# Fitting a two-helix minibinder to hemerythrin

A lone tryptophan stands out on this face of a hemerythrin from Arcobacteraceae, with acidic side chains nearby and a group of phenylalanines farther along. The binder is a 63-residue miniprotein that lays two helices across this surface.

Target sequence: MLINKELLPLVDMDFMNETHFEDVDLINELHQSIVTYEKDSSNENFEILKLQYKNWQNHTINHFKTEEDEMQKKGFFAYPFHKGEHDSNLYEIDTVWKNFEAKKDINELKNYIEKDLVDWLTNHILSMDTVTARFFKTGMSPCGMH

Starting binder: SWLEARYEALRAFHEVFVAAMDRRDLSGLERGLYRELRDLTEPVLRVYGPAVEAERRRRAAAQ

In silico complex, binder last:
């Protein structure tokens, strides 16, 4: 198990915490598919890995869109910067898969998931998500304060 | 680098709240909130900053 959900930082909004737990479940399943492919690089295991990666990628797109829609609804003025970080991560997710699909370098993919992604997720939750959830919790909106 | 890009993105995010507290039309409640949001970014900046500076110094020494 790559990420222990019990140690995952919590933010002030339940819907964000729930989505973060779903992310962790998918990342742990993806990691297992990576370890399996590392041991046995069959076409069957490649297709399982591909399915798990795309499932996680699609969940991440929807996760970020939900947060971004709420930021816009609430008038969070730092929305462009938080969305910018989401966009950068989605670009990296897509690029890593395309590189793996072309090169089949499982060690490069494994390192990305085990280190770069885990570090990004942890720091993103502790910083931008924590701030954004605190803003949501207050119920304050510049547009709603006229 | 990946680490440097994440640090710079977080610094830019933090600076939005710093600048927002100078807005003329901000209520005291809004100003207090934005100060708190700024302060919430600082623990992660303190982790990233030294690591990025160390990476930059290693890169400069290799040149």
């Amino acid at each position: 198990m790559l990420i222990n959900k019990e140690l995952l930082p919590l933010v002030d909004m339940d819907f964000m915490n729930e989505t973060h737990f779903e992310d962790v479940d998918l990342i742990n399943e993806l990691h297992q598919s990576i370890v399996t492919y590392e041991k046995d690089s069959s076409n069957e295991n490649f297709e399982i890995l591909k399915l798990q990666y795309k499932n996680w990628q699609n969940h991440t797109i929807n996760h970020f869109k939900t947060e971004e829609d709420e930021m816009q609804k609430k008038g969070f003025f730092a929305y462009p910067f938080h969305k910018g970080e989401h966009d950068s991560n989605l670009y990296e997710i897509d690029t890593v898969w395309k590189n793996f699909e072309a090169k089949k370098d499982i060690n490069e993919l494994k390192n990305y998931i085990e280190k770069d992604l885990v570090d990004w997720l942890t720091n993103h939750i502790l910083s931008m998500d924590t701030v954004t959830a605190r803003f949501f919790k207050t119920g304050m909106s510049p547009c709603g304060m006229h | 680098s990946w680490l440097e890009a994440r640090y710079e993105a977080l610094r830019a995010f933090h600076e939005v709240f710093v600048a927002a507290m100078d807005r003329r039309d901000l209520s005291g409640l809004e100003r207090g909130l934005y100060r708190e949001l700024r302060d919430l970014t600082e623990p992660v900046l303190r982790v990233y900053g030294p690591a990025v500076e160390a990476e930059r110094r290693r890169r400069a020494a290799a040149q």

All structures and outcomes here come from computer prediction, with no assay behind them. Each step mutates the running best, initially the starting binder, and is compared with it. Mutations always refer to the binder.

## The phenylalanine patch and its flanks

Step 1 is p.Leu10Trp/p.Val16Leu/p.Phe17Met/p.Glu30Trp. Leu10 touches target Ser127 and Met128, Val16 and Phe17 lie around target Phe77 and Ala78, and Glu30 meets target Met140 and Met145. With these mutations, the binder may well bind far less avidly, according to the prediction. No reliable complex emerges. Two new tryptophans could crowd the interface, but their effects cannot be separated from the others.

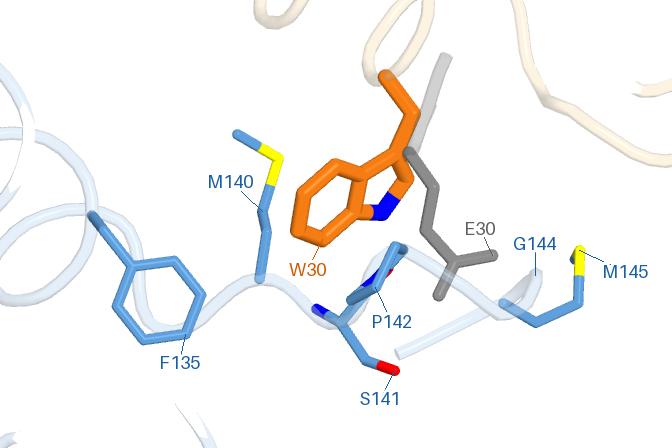
p.Glu30Trp near target Met140 and Met145, with the old side chain gray, the new one orange and target residues blue. These views use one predicted model apiece and draw its polar contacts as dashes; the text counts only contacts that most of the models share.

Step 2 is p.Ala12Gln/p.Phe13His/p.Glu30Asp/p.Val44Ala. Phe13 nestles among target Phe76, Ala78, Phe81, Met128 and Val131. Ala12 also touches that Phe81, Glu30 the target methionines, and Val44 target Asn123, Leu126 and Ser127. After this set, the predicted affinity is much lower, and the binder's placement is uncertain. Polar histidine in a greasy pocket is one suspect.

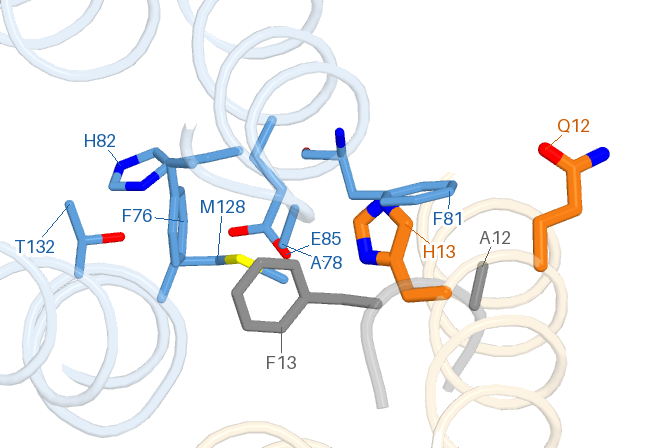
p.Phe13His and p.Ala12Gln beside target Phe76, Phe81 and Met128.

Step 3 is p.Phe13Met/p.Val16Ser/p.Val47Glu/p.Tyr48Phe. Phe13 and Val16 cover the phenylalanine patch, Val47 has no consistent partner, and Tyr48 hydrogen-bonds to target Asn123. Predicted binding: sharply reduced, tentatively, without a dependable docking. Losing both an aromatic ring and a nonpolar valine may leave the patch poorly covered.

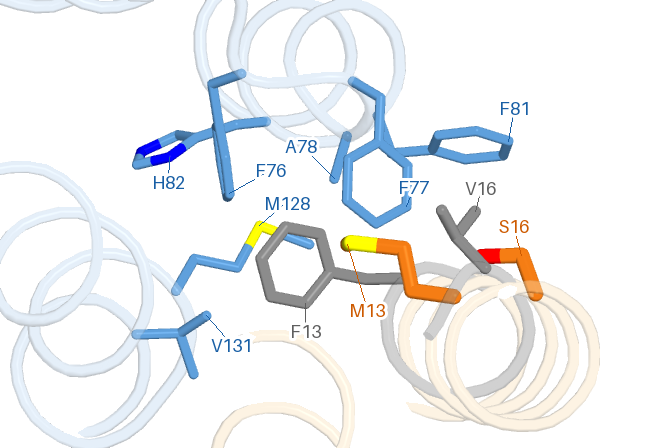
p.Phe13Met and p.Val16Ser, overlaid on the earlier pose, near target Phe76, Phe77 and Phe81.

Step 4 is p.Phe13Leu alone, replacing the ring between target Phe76, Phe81 and Met128. With leucine, the modelled binder may well hold on far more weakly, and it finds no convincing orientation. Leucine is hydrophobic too, so the pocket probably needs phenylalanine's size and flat shape.

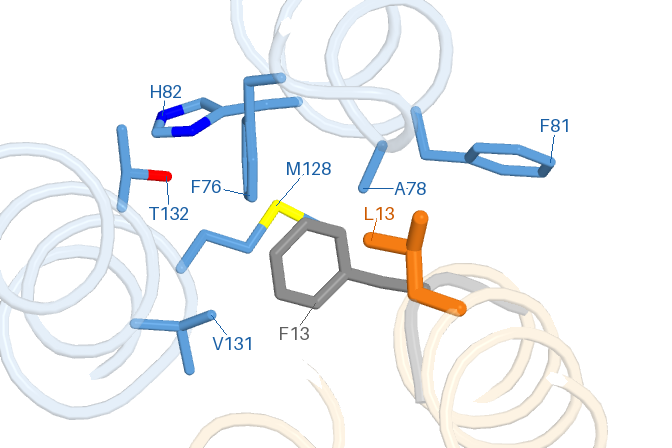
p.Phe13Leu, overlaid on the earlier pose, among target Phe76, Phe81 and Met128.

Step 5 is p.Ala20Val, where the alanine's methyl rests against target Phe77. After this mutation, the computed affinity is much lower, with no trustworthy complex. Space may be tight here, and valine's branched side chain also suits a helix less well.

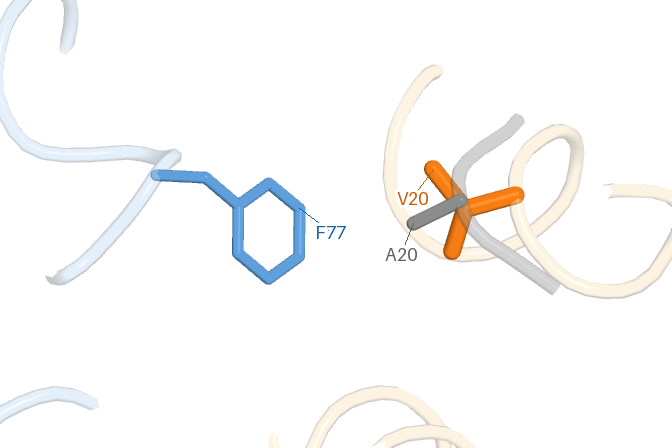
p.Ala20Val, overlaid on the earlier pose, beside target Phe77.

## The rim, from the methionines to the tryptophan

Step 6 is p.Arg6Ser/p.Leu29Met/p.Leu33Ala/p.Tyr48Asn. Arg6 pairs with target Glu85 and leans on target Trp120, both leucines touch target Met140, and Tyr48 bonds to target Asn123. Leu33 also reaches target Phe135 and Thr138. Modelled binding: greatly reduced, tentatively. The binder docks differently, with Ser6 and Asn48 at target Met145, Ala33 at target Phe81 and Met29 unengaged. Shortening several contacting side chains probably removes support for the original arrangement.

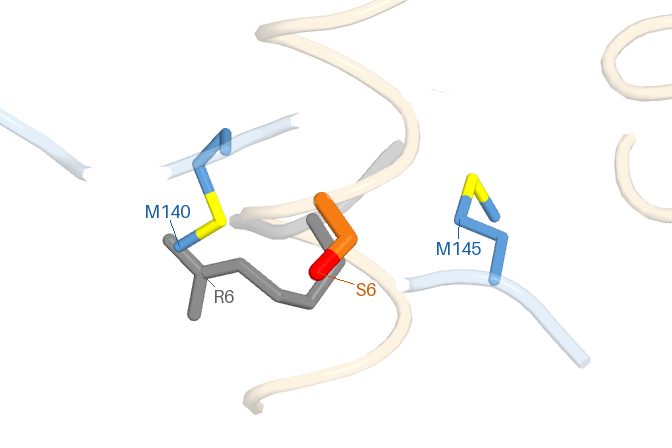
p.Arg6Ser near target Met140 and Met145, with the old binder overlaid on the new pose.

Step 7 is p.Ala12Met/p.Glu30Ile/p.Tyr34Pro/p.Val44Thr. The old residues touch target Phe81, Met140/Met145, Phe77 and the stretch around Ser127, respectively. With this set, the binder is expected to bind far less avidly, and its position is unresolved. Proline is a plausible cause, since it lacks the backbone NH that a helix needs.

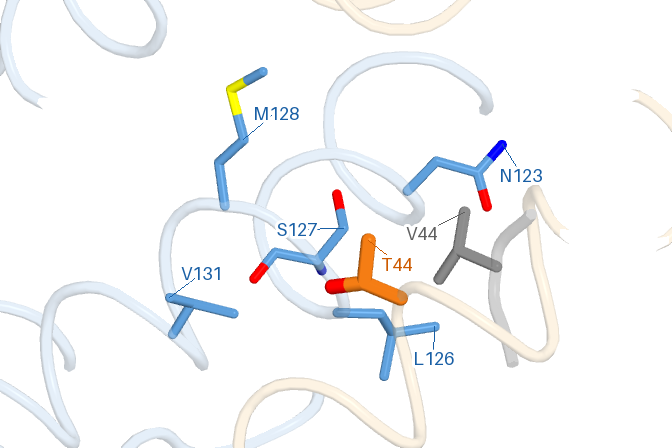
p.Val44Thr, overlaid on the earlier pose, near target Asn123, Leu126 and Ser127.

Step 8 is p.Trp2Arg, replacing a ring that lies against target Glu92 and Trp120. After this mutation, the predicted affinity is higher, and the variant becomes the running best. Arg2 forms salt bridges with target Glu92 and Asp116. Binder Arg6 trades target Glu85 for Glu92 and hydrogen-bonds to the target's Asp116 backbone, while binder Tyr48 loses its hydrogen bond. A long cation apparently suits this acidic corner better than a neutral ring.

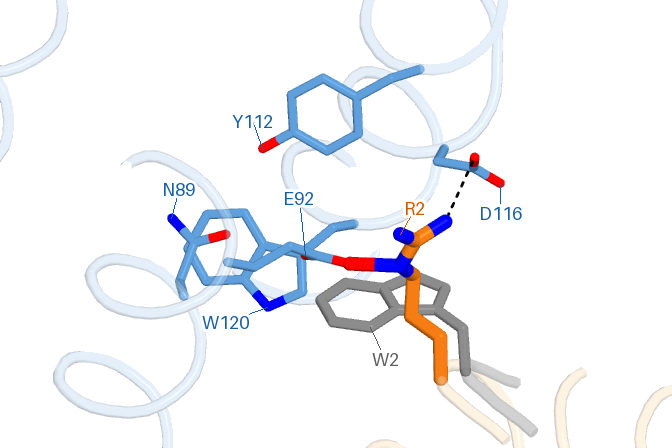
p.Trp2Arg near target Glu92, Asp116 and Trp120.

Step 9, now on the Arg2 design, is p.Arg2Asp/p.Leu33Tyr/p.Glu36Trp/p.Val44Asn. Arg2 holds the target's acidic pair, Glu36 pairs with target Arg134, Leu33 touches target Met140, and Val44 sits by target Leu126. Computed binding: much reduced, tentatively, with no credible arrangement. Aspartate would face like charges and tryptophan cannot form a salt bridge, so either could contribute.

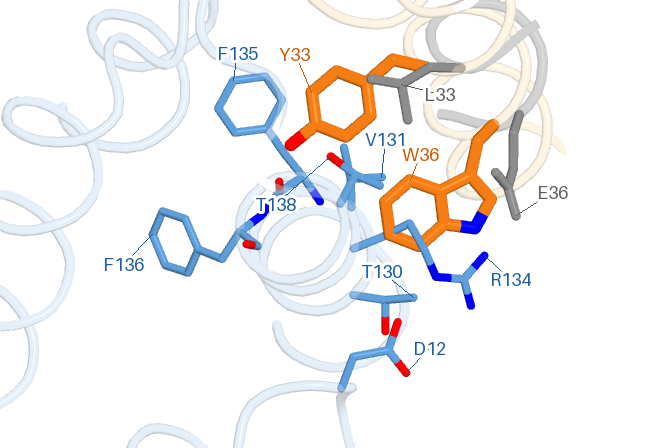
p.Leu33Tyr and p.Glu36Trp, overlaid on the earlier pose, near target Arg134, Phe135 and Thr138.

## The hydrophobic center

Step 10 is p.Phe17Asp, removing a ring that touches target Phe76, Phe77, Ala78 and Val131. With aspartate, the binder may well bind far less avidly in the model, which cannot place it securely. The likely cost is lost hydrophobic contact, plus a charge pressed against nonpolar neighbors.

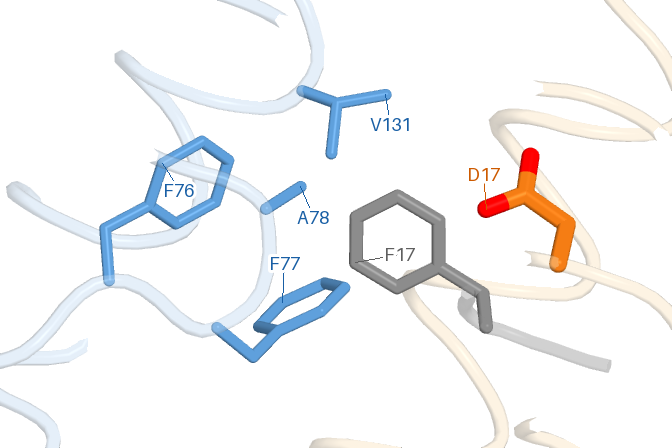
p.Phe17Asp facing target Phe76, Phe77, Ala78 and Val131.

Step 11 is p.Ala9Arg/p.Phe13Arg/p.Glu36Leu/p.Asp39Ser. Ala9 grazes target Glu85 and Met128, Phe13 fills its pocket, Glu36 pairs with target Arg134, and Asp39 has no regular partner. After these mutations, the expected affinity is far lower, and the docking is unreliable. Burying arginine's charge at position 13 is a likely contributor.

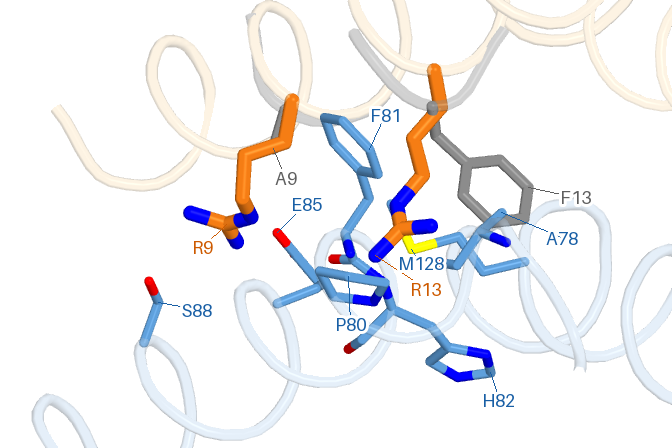
p.Phe13Arg and p.Ala9Arg, overlaid on the earlier pose, near target Phe81, Glu85 and Met128.

Step 12 is p.Phe13Trp/p.Val16Ser/p.Glu30Asp/p.Leu40Tyr. Phe13 and Val16 share target Phe81, Glu30 touches target Met140, and Leu40 lies against target Thr130, Val131 and Arg134. Predicted binding: heavily reduced, tentatively, with no settled complex. The larger rings may not fit, though this combination cannot establish that.

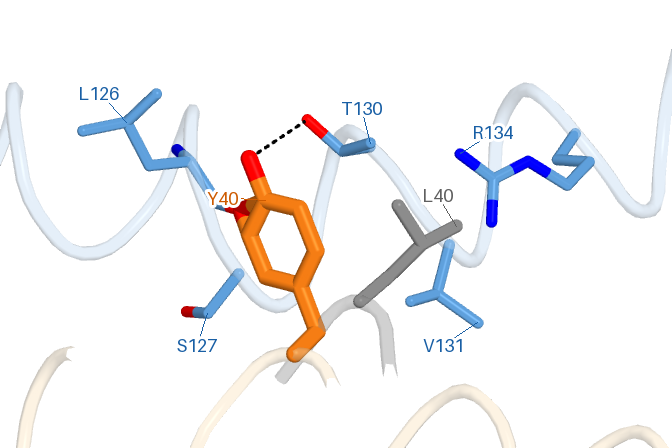
p.Leu40Tyr beside target Thr130, Val131 and Arg134.

Step 13 revisits p.Phe13Leu with Arg2 present, again replacing the ring beside target Phe76 and Phe81. With it, the binder is predicted to bind much less avidly and again lacks a clear placement. The salt bridges at the rim apparently cannot make up for a poorly filled pocket.

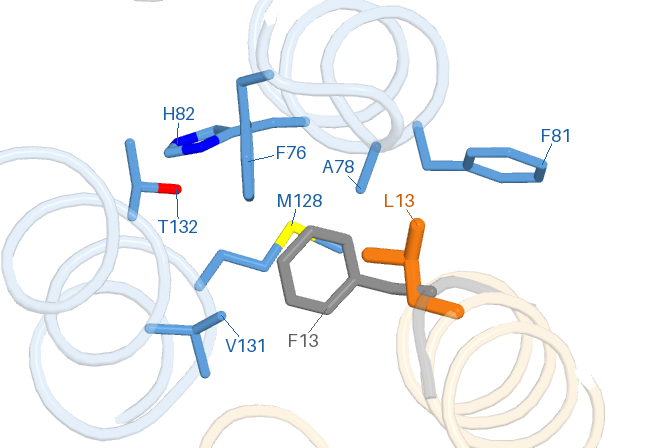
p.Phe13Leu in the Arg2 design, overlaid on the earlier pose, among target Phe76, Phe81 and Val131.

## The acidic corner and the helix around target Ser127

Step 14 is p.Arg2His, replacing the partner of target Glu92 and Asp116. After this swap, the modelled affinity is much lower. His2 makes only a hydrogen bond to target Glu92, while binder Leu10 loses target Met128 and binder Val44 loses target Asn123. Shorter and mostly neutral, histidine probably lacks the reach and charge that help arginine here.

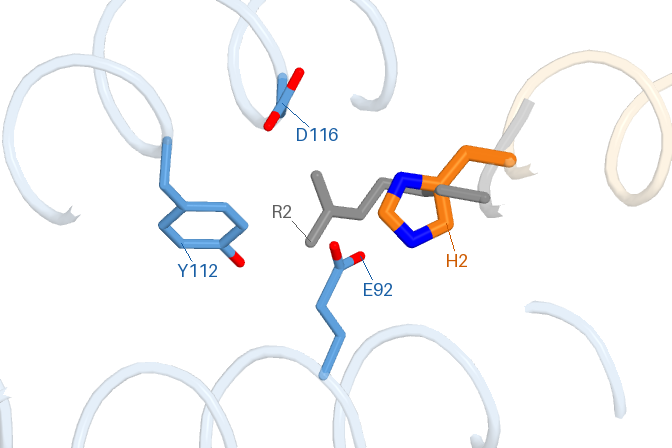
p.Arg2His near target Glu92, Tyr112 and Asp116.

Step 15 is p.Leu10Gln/p.Leu29Phe/p.Leu40Glu/p.Tyr48Val. Leu10 covers target Ser127 and Met128, Leu29 brushes target Met140, Leu40 lies around target Val131, and Tyr48 touches target Asn123. Computed binding: strongly reduced, tentatively. Gln10 hydrogen-bonds to target Ser127, Phe29 meets target Thr138, Glu40 pairs with target Arg134, and Val48 has no lasting contact. Binder Arg6 also loses its bonds to the acidic corner. The new polar links may not repay those losses and the missing leucine surfaces.

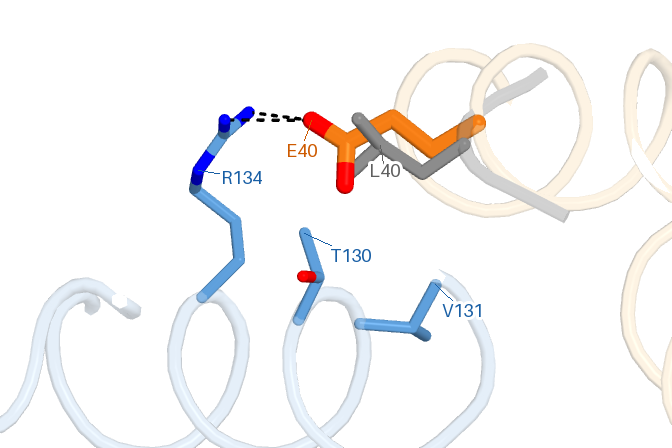
p.Leu40Glu beside target Thr130, Val131 and Arg134.

Step 16 is p.Val44Ile, at the valine touching target Asn123, Leu126 and Ser127. With isoleucine, the binder may well bind about as before, by the prediction, so the running best stays. Of those partners, Ile44 keeps only Ser127. Binder Ala9 gains target Glu85, and binder Arg23 and Leu26 reach target Phe77, but Arg6 loses its bonds to the acidic corner. The gains and losses seem to cancel.

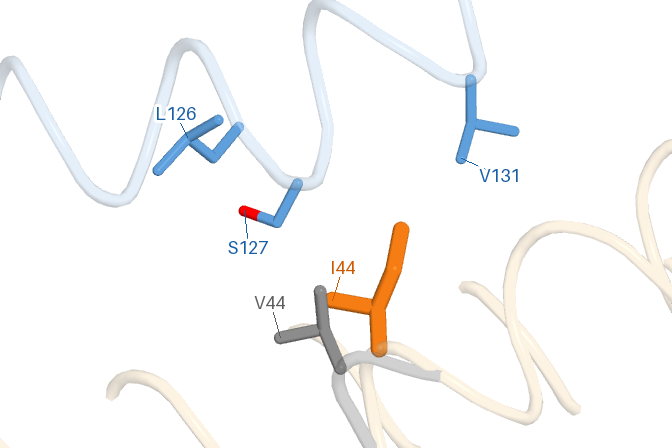
p.Val44Ile near target Leu126, Ser127 and Val131, with the old binder overlaid on the new pose.

Step 17 is p.Leu10His/p.Glu30Asp/p.Glu36Trp/p.Leu40Phe. Leu10 touches target Ser127 and Met128, Glu30 meets target Met140, and Glu36 and Leu40 flank target Arg134. After this set, the predicted affinity is far lower, with no believable complex. Two bulky rings may crowd that arginine, which also loses its acidic partner.

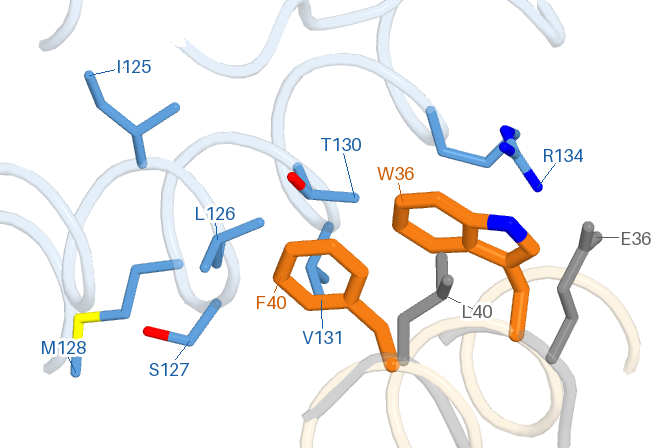
p.Leu40Phe and p.Glu36Trp, overlaid on the earlier pose, near target Thr130, Val131 and Arg134.

Step 18 is p.Arg2Leu/p.Arg6Tyr/p.Glu30Ser/p.Tyr48Asn. Both arginines engage target Glu92 and Asp116, Glu30 touches target Met140, and Tyr48 rests on target Asn123. Expected binding: greatly reduced, tentatively, and the binder's location is in doubt. Leaving the acidic corner without either cation is a plausible reason.

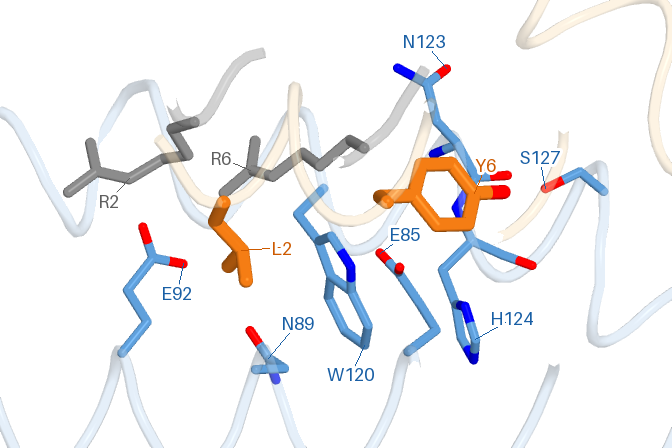
p.Arg6Tyr and p.Arg2Leu, overlaid on the earlier pose, near target Glu85, Glu92 and Trp120.

Step 19 is p.Arg6Gln/p.Ala12Gly/p.Val44Ile/p.Tyr48Phe. Arg6 contacts target Glu92, Trp120 and the Asp116 backbone, Ala12 touches target Phe81, and Val44 and Tyr48 share target Asn123. With these mutations, the modelled binder may well bind more avidly, and it becomes the running best.

Gln6 stays against target Trp120, hydrogen-bonding to its backbone and to target Asn123. Ile44 and Phe48 meet target Ser127, Phe48 still touches target Asn123, and Gly12 only skims target Phe81. Binder Ala9 settles against target Glu85 and Met128, and binder Phe13 adds target His82, although Leu10, Phe17 and Glu36 each give up some contact. The helices may simply seat better. No single mutation can take the credit, and p.Val44Ile alone made little difference.

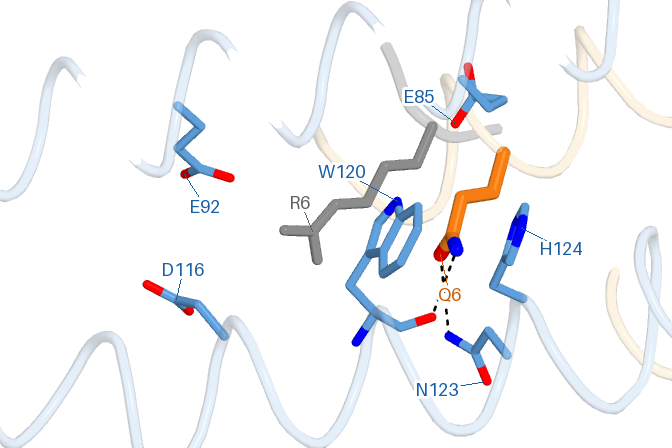
p.Arg6Gln near target Glu92, Trp120 and Asn123.

## The whole interface

The best design overall comes from step 19 and carries p.Trp2Arg/p.Arg6Gln/p.Ala12Gly/p.Val44Ile/p.Tyr48Phe. Its interface is modelled with confidence, and its predicted binding is far better than the starting binder's.

Final binder: SRLEAQYEALRGFHEVFVAAMDRRDLSGLERGLYRELRDLTEPILRVFGPAVEAERRRRAAAQ

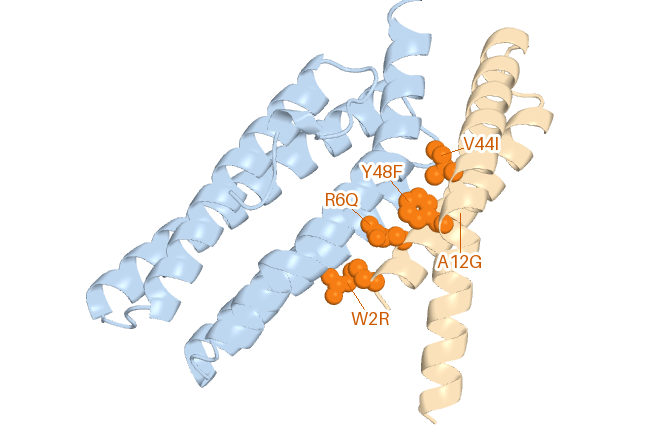
The final complex, with the target pale blue, the binder pale orange and side chains that differ from the start as orange spheres.

The predictions favor a closely fitted hydrophobic center. Single mutations support keeping binder Phe13 in the pocket around target Phe76, Phe81 and Met128, Phe17 beside it, and a small alanine at position 20 against target Phe77. Binder Val16, Leu33, Tyr34, Leu37 and Leu40 extend that surface, though none is tested alone.

At the rim, they favor arginine at binder position 2, which retains its salt bridge to target Glu92 in the final model. With less direct evidence, they support Glu36 opposite target Arg134, and the combination of hydrogen-bonding Gln6, tiny Gly12 and nonpolar Ile44 and Phe48.

They disfavor leucine at position 13, a negative charge at 17, added branched bulk at 20, and replacing Arg2 with histidine. Proline within a helix and new bulky rings at 36 or 40 also look risky, though they appear only alongside other mutations.